The target, a bacterial DUF3024 domain-containing protein, presents a site where nonpolar side chains lie among arginines, glutamates and exposed backbone groups. A binder must cover the nonpolar patches of these strands and loops while replacing the hydrogen bonds that the polar groups would otherwise make with water.

Target sequence: MALTEVQRAQVDKLLTAYCAKRVPPAVQPKVRLGYRIEGNAVILFEERPAFQPPHDWQELVIAKFTYVGTKREWQLYCQHRDLRWHSYQALPAASSFAKLLDEVDADPTGIFWG

Starting 67-residue minibinder: MDVRKLLAEKQAIFEKKVGFSDNRLVFMEKQFEPLLEATDFSKMSDDEIRAFFDKKLPEFKEYMKPQ

Predicted complex (target, then binder):
Amino acid sequence: MALTEVQRAQVDKLLTAYCAKRVPPAVQPKVRLGYRIEGNAVILFEERPAFQPPHDWQELVIAKFTYVGTKREWQLYCQHRDLRWHSYQALPAASSFAKLLDEVDADPTGIFWG
Amino acid sequence: MDVRKLLAEKQAIFEKKVGFSDNRLVFMEKQFEPLLEATDFSKMSDDEIRAFFDKKLPEFKEYMKPQ
């Protein structure tokens, strides 16, 4: 199921503010943060130009947040070396998107921003 | 000399010092691969190979900095 209009509006507000806070304009020629909404999933990602020419922007996914309507909760996923999505064991779910975003920002395990 | 082993040892020391997450390590490895693919190590002495990595790894370190 896709996110509701209210859920999308909350995600847009929180992530627009978060991405702008974390990557100020002075750094943006070297690194960008963005997000996309795909159905019931929200994917937070970073981008950098490739090391070698022609320096095309390359994506590094950071976190995935999935809303599960039957549970009325958001679930948080991270990537491991296999580049697959795994449940984030330290806080795998919360009723609030903001709580999971705060956890990603704090990053106590280093798995998102390390 | 095993060029891949030398590179892996230098990268591992560098990455341990920086403390990257797993997905960032994989991303950075993929940024290195085109450099290796473009370099003909068969035409280089052991000393030239060492000098090549001594030059290129600091450039990668600067590229990998978070800001």
């Amino acid at each position: 199921m896709a996110l509701t209009e209210v859920q999308r509006a909350q995600v847009d507000k929180l992530l627009t503010a978060y991405c702008a806070k974390r990557v100020p304009p002075a750094v943006q020629p070297k690194v960008r943060l963005g997000y996309r909404i795909e159905g019931n999933a929200v994917i937070l990602f970073e981008e950098r130009p490739a090391f070698q020419p022609p320096h095309d922007w390359q994506e590094l996914v950071i976190a995935k947040f999935t809303y599960v309507g039957t549970k009325r909760e958001w679930q948080l996923y991270c990537q491991h070396r296999d580049l697959r999505w795994h449940s984030y064991q330290a806080l795998p779910a919360a009723s609030s998107f903001a709580k999971l975003l705060d956890e990603v920002d704090a990053d106590p395990t280093g798995i998102f921003w390390g | 000399m095993d060029v891949r082993k030398l590179l892996a040892e230098k990268q591992a020391i560098f990455e341990k010092k920086v403390g990257f997450s797993d997905n960032r390590l994989v991303f950075m490895e993929k940024q290195f691969e085109p450099l290796l693919e473009a370099t003909d190590f068969s035409k280089m002495s052991d000393d030239e190979i060492r000098a090549f990595f001594d030059k290129k790894l600091p450039e990668f370190k600067e590229y990998m900095k978070p800001q």

All structures and changes in binding described here were predicted computationally, and none was observed experimentally.

## Design 1: Met64→Arg

Met64→Arg, in binder helix 3, was strongly disfavored by the calculation. The methionine had only grazed target Arg48, and the mutant could not be placed reliably on the target. Repulsion between the arginines is plausible, as is a need for methionine's particular shape. The starting sequence remained the parent sequence.

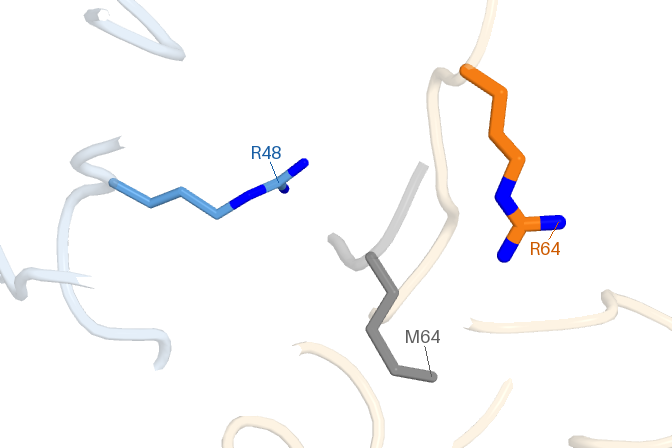
Met64→Arg overlaid on the parent pose near target Arg48, with the old side chain gray, the new one orange and target residues blue. Only one of the repeated predictions is pictured each time, with dashes for its possible hydrogen bonds; a bond that most other predictions lack is treated as absent in the text.

## Design 2: Arg24→Lys/Phe60→Lys

With Arg24→Lys/Phe60→Lys, predicted binding was much weaker, and the pair was discarded. In helix 2, Arg24 had formed a salt bridge with target Glu46, touched Leu60 and hydrogen-bonded to the Gly114 backbone. In helix 3, Phe60 had rested against target Phe51. Lysine offers neither arginine's spread of hydrogen-bond donors nor an aromatic face, but no dependable complex emerged, and the effects of the mutations could not be separated.

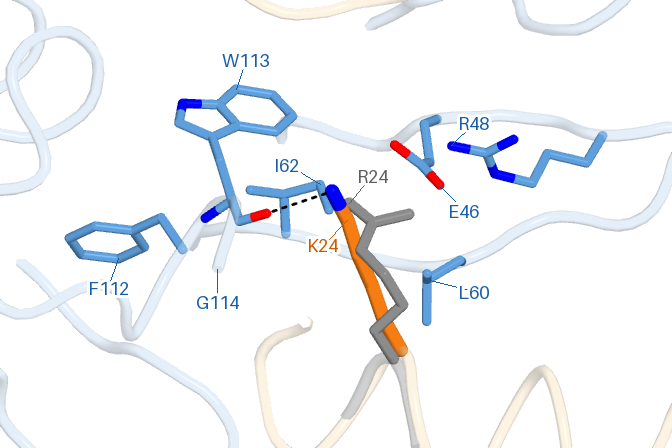
Arg24→Lys with nearby target residues, including Glu46, Arg48, Leu60 and Gly114.

## Design 3: Gln11→Met/Tyr63→Trp

Gln11→Met/Tyr63→Trp outperformed the parent sequence in silico, and both mutations were carried forward. Position 11, in helix 1, had no persistent target contact before or after. In helix 3, tryptophan preserved tyrosine's packing against target Pro49, Ala50 and Phe51 and its hydrogen bond to the Pro49 backbone. It also reached His55, while a backbone hydrogen bond to Arg48 disappeared.

Elsewhere, binder Asn23 and Gln31 gained hydrogen bonds to the target's Phe112 backbone and Gln58, respectively, and binder Ser21 lost its bonds to Gly114. The larger ring may have covered the target loop better, although neither mutation was tested alone.

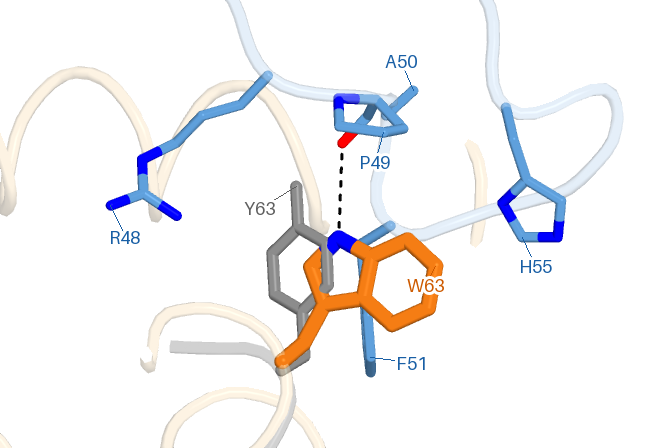
Tyr63→Trp beside target Arg48, Pro49, Ala50, Phe51 and His55.

## Design 4: Leu35→Tyr

Leu35→Tyr, in helix 2, was inferior by the score and was not kept. Leucine had contacted target Gln52, whereas tyrosine reached Phe51 as well. However, binder Lys56 lost its own contact with Phe51, and backbone hydrogen bonding to target Arg48 shifted from binder Met64 to Trp63 and Lys65. The added bulk may have displaced useful packing.

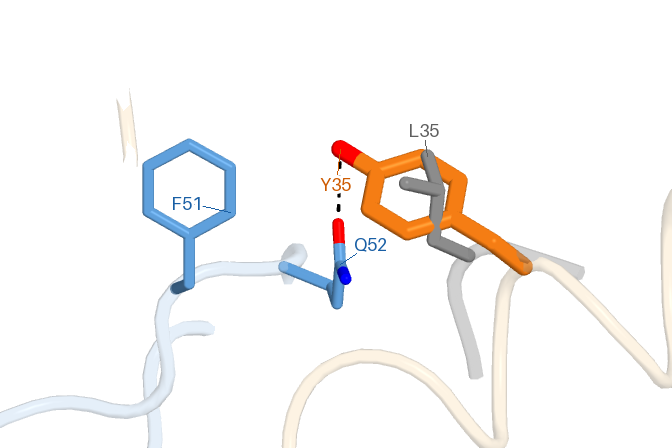
Leu35→Tyr with target Phe51 and Gln52.

## Design 5: Glu15→Gln

The helix 1 mutation Glu15→Gln was predicted to be tolerated, with no clear gain, so the parent sequence stood. Removing the charge eliminated a salt bridge with target Arg81, while hydrogen bonds appeared from binder Ser21 to target Gly114 and from binder Gln67 to target Lys30. Either these compensated or the bridge had contributed little.

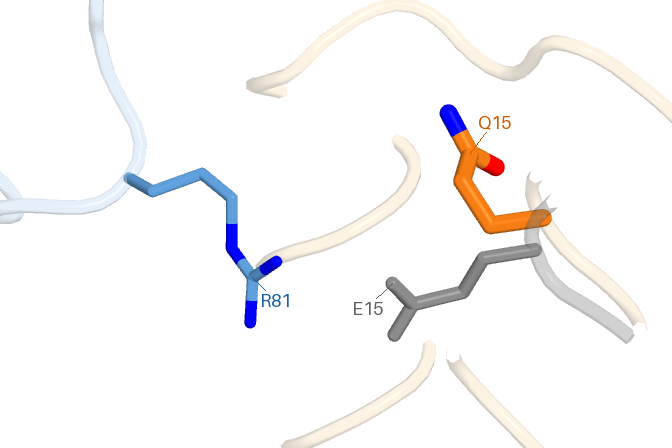
Glu15→Gln and target Arg81.

## Design 6: Leu25→Tyr

Leu25→Tyr, in helix 2, was predicted to be severely damaging and was dropped. Leucine had lain against target Arg81. A longer, rigid aromatic side chain may not fit there, but the modelled complex was too uncertain to establish this.

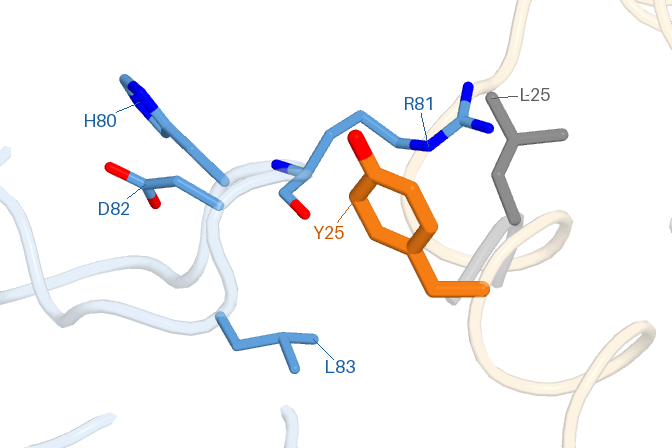
Leu25→Tyr superimposed on the parent pose, with target His80, Arg81, Asp82 and Leu83.

## Design 7: Phe32→Tyr

Phe32→Tyr underperformed in silico, and phenylalanine was retained. The original helix 2 ring had packed against target Phe51, whereas tyrosine held no lasting target contact. Binder Trp63 also lost its packing against target Pro49, and backbone bonding to target Arg48 shifted as in Design 4. The added hydroxyl was perhaps poorly accommodated in this nonpolar cluster.

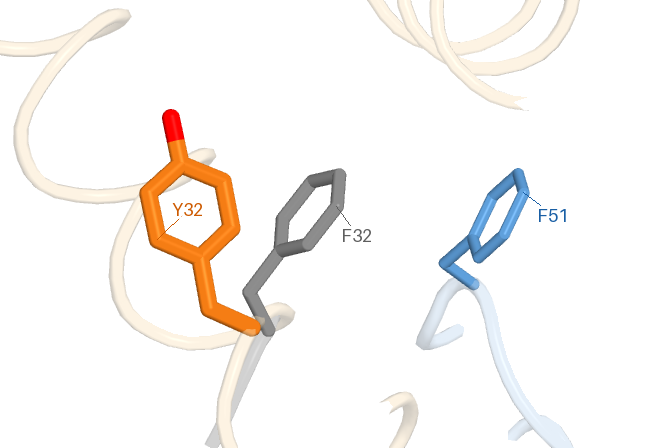
Phe32→Tyr and target Phe51.

## Design 8: Pro66→Val

The calculation strongly disfavored Pro66→Val, in the binder's C-terminal tail, and it was set aside. Proline had only brushed target Val27, Lys30 and Val31, and valine scarcely reached Arg48. Farther away, binder Ser21, Asp22 and Asn23 lost interactions with target Gly114, Arg81 and Phe112, respectively. The local contacts did not explain so large a penalty, though proline may have usefully restrained the tail.

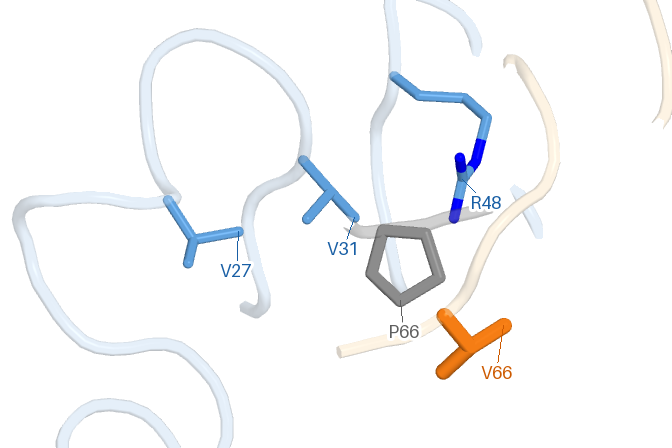
Pro66→Val with target Val27, Val31 and Arg48.

## Design 9: Phe27→Asn

Predicted binding was weaker with Phe27→Asn, which was not adopted. From helix 2, phenylalanine had spanned target Arg48, Glu59 and Leu60, but the small polar amide reached only Leu60. Binder Phe32, Leu35 and Trp63 also lost contacts with the target loop around Phe51. Renewed hydrogen bonding between binder Ser21 and target Gly114 apparently could not replace this packing.

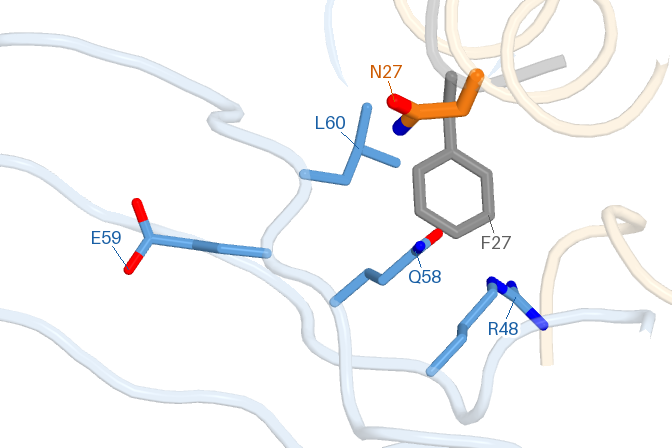
Phe27→Asn facing target Arg48, Gln58, Glu59 and Leu60.

## Design 10: Glu29→Tyr

Glu29→Tyr was superior by the score and entered the parent sequence. This helix 2 position exchanged a salt bridge with target Arg81 for a hydrogen bond to the same residue, and binder Ser21 regained a hydrogen bond to the target Gly114 backbone. With binder Glu15 and Asp22 already near Arg81, a neutral partner may have eased the crowding of negative charge.

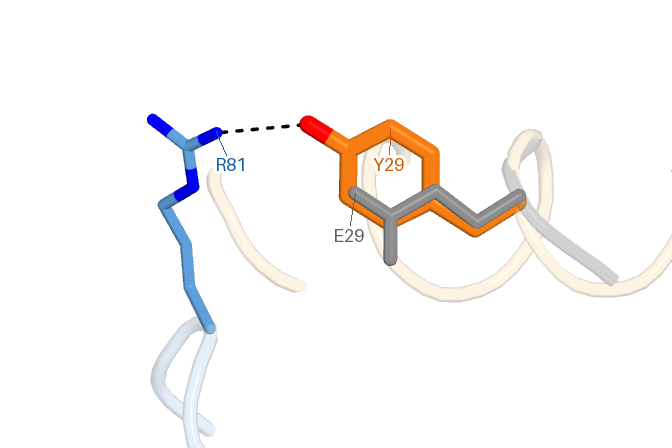
Glu29→Tyr beside target Arg81.

## Design 11: Asn23→Lys

Asn23→Lys, early in helix 2, underperformed by a wide margin in silico and was rejected. Asparagine had touched target Leu60 and hydrogen-bonded to the backbones of Val61 and Phe112. Lysine lost the Val61 bond, although it added one to Ile111 and contacted Ile62 and Gln79. Binder Asp22 meanwhile lost interactions with target His80 and Arg81. The compact amide probably bridged the target backbone in a way that the longer, charged chain could not.

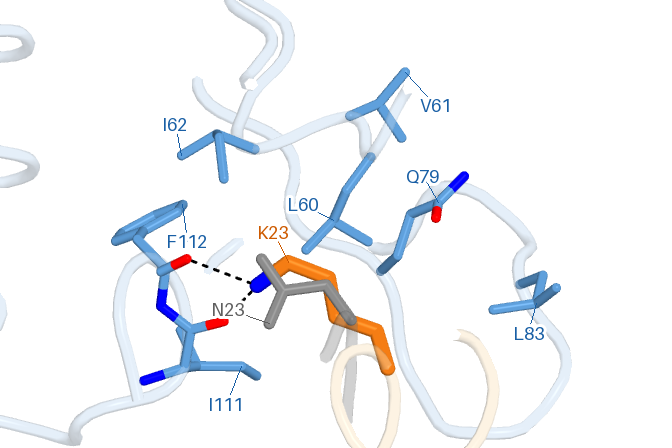
Asn23→Lys among target residues including Leu60, Val61, Ile62, Gln79, Ile111 and Phe112.

## Design 12: Asp22→Gln

Asp22→Gln, at the start of helix 2, was predicted to be damaging, so aspartate stayed. Glutamine preserved the contact with target His80 and the hydrogen bond to the Arg81 backbone, but no longer packed against Arg81. Losing the negative charge may have mattered, since it complements both an arginine and the N-terminal end of a helix.

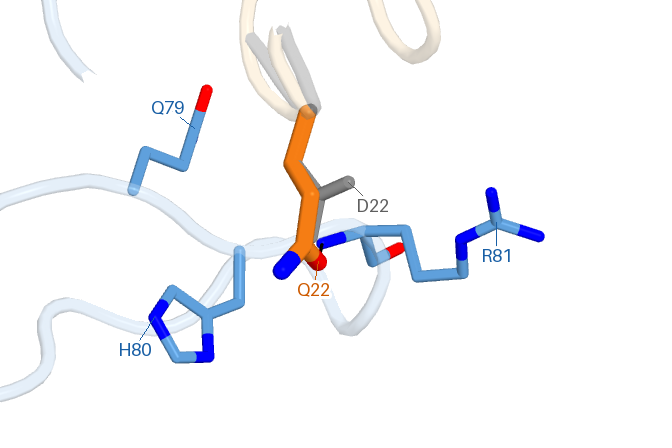
Asp22→Gln with target Gln79, His80 and Arg81.

## Design 13: Pro34→Asp

Predicted binding was stronger with Pro34→Asp, which was carried forward. Proline had made no stable target contact in the parent sequence, and aspartate only skimmed target Gln52 and Gln58, so the contacts offered little explanation. Replacing proline restores a backbone NH group and may have relieved strain in helix 2.

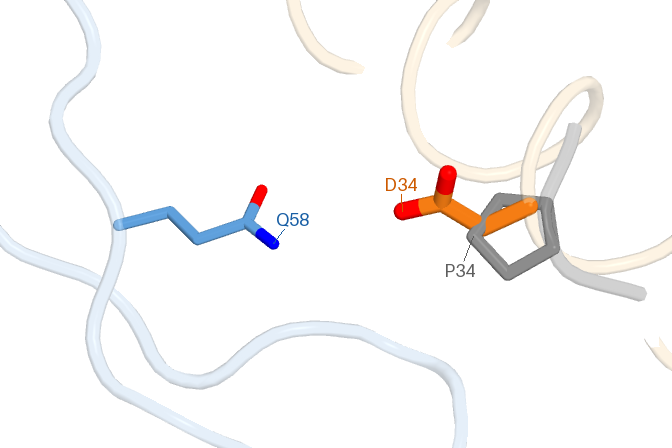
Pro34→Asp and target Gln58.

## Design 14: Asp22→Glu

Asp22→Glu was about equal to the parent sequence by the score and did not replace it. In this parent, aspartate also formed a salt bridge with target Arg81. Glutamate reproduced that bridge, the backbone hydrogen bond and the packing against His80 and Arg81. Together with Design 12, this suggested that charge mattered more here than length.

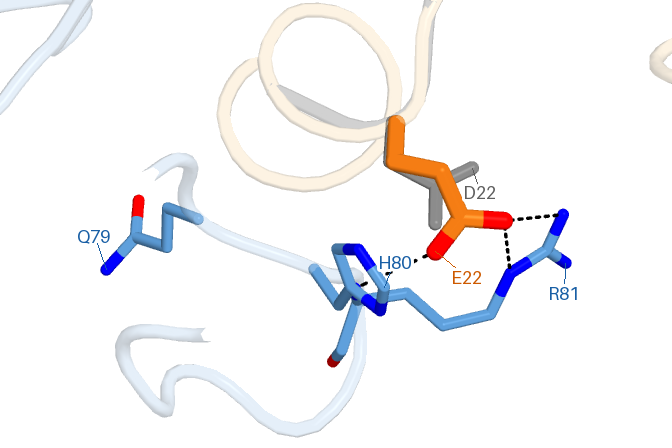
Asp22→Glu with target Gln79, His80 and Arg81.

## Design 15: Glu59→Phe

In helix 3, Glu59→Phe was far inferior by the score and was discarded. Both side chains contacted target Phe51, but in the mutant, binder Phe32 lost touch with that ring and binder Trp63 lost its hydrogen bond to target Pro49. Another aromatic group may have crowded the cluster, outweighing new contacts from binder Phe27 to target Gln58 and Glu59.

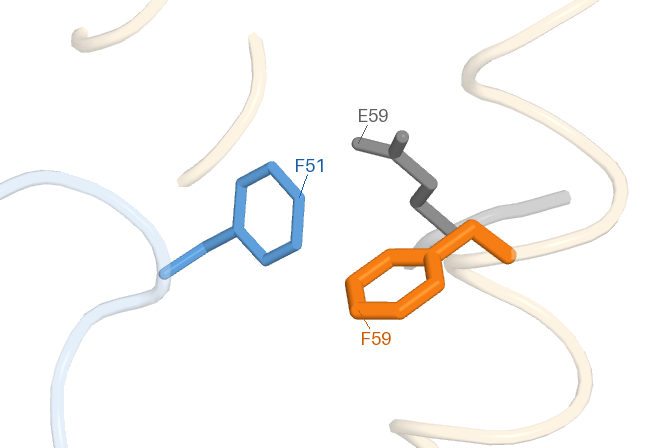
Binder Glu59→Phe beside target Phe51.

## Design 16: Met64→Leu

Met64→Leu made predicted binding much weaker, leaving the parent sequence unchanged. Leucine still packed against target Arg48 but lacked the backbone hydrogen bond that methionine made to it. Binder Phe32 and Trp63 also lost contact with target Phe51 and His55, respectively. Since arginine had fared poorly too, the position may require a side chain that is both unbranched and nonpolar.

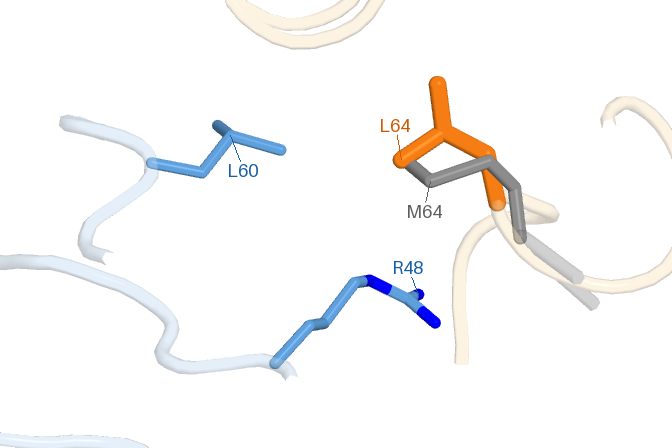
Met64→Leu with target Arg48 and Leu60.

## Final design and the preferences of the site

Design 13, carrying Gln11→Met/Glu29→Tyr/Pro34→Asp/Tyr63→Trp, was the best overall. It far outperformed the starting sequence in silico, and its interface was modelled with confidence.

Final sequence: MDVRKLLAEKMAIFEKKVGFSDNRLVFMYKQFEDLLEATDFSKMSDDEIRAFFDKKLPEFKEWMKPQ

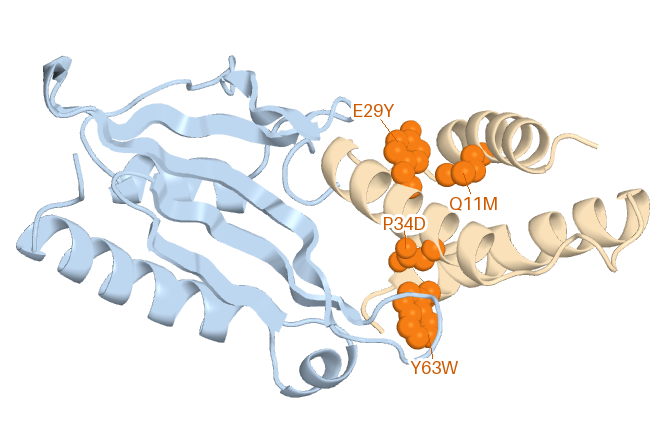
The final complex, with the target pale blue, the binder pale orange and the side chains that differ from the start as orange spheres.

The predictions favored a binder that surrounded target Phe51 with Phe32, Phe60 and Trp63, flanked by Gln31, Lys56 and Glu59. Beside this cluster, they preferred an aromatic ring at binder position 27, across target Arg48 and Leu60, and methionine at 64. The modelled polar anchors were the short amide of Asn23, bonded to the target backbone, and Arg24, paired with target Glu46. Around target Arg81, the calculation favored an acid at binder position 22, leucine at 25 and tyrosine at 29, whereas the charge at 15 was dispensable.

At the binder's margins, aspartate was preferred to proline at 34, but proline to valine at 66. On these predictions, the changes to avoid were aromatic bulk at 25, 35 or 59, a hydroxyl at 32, a small polar residue at 27, positive charge at 23 or 64, and a branched replacement for Met64.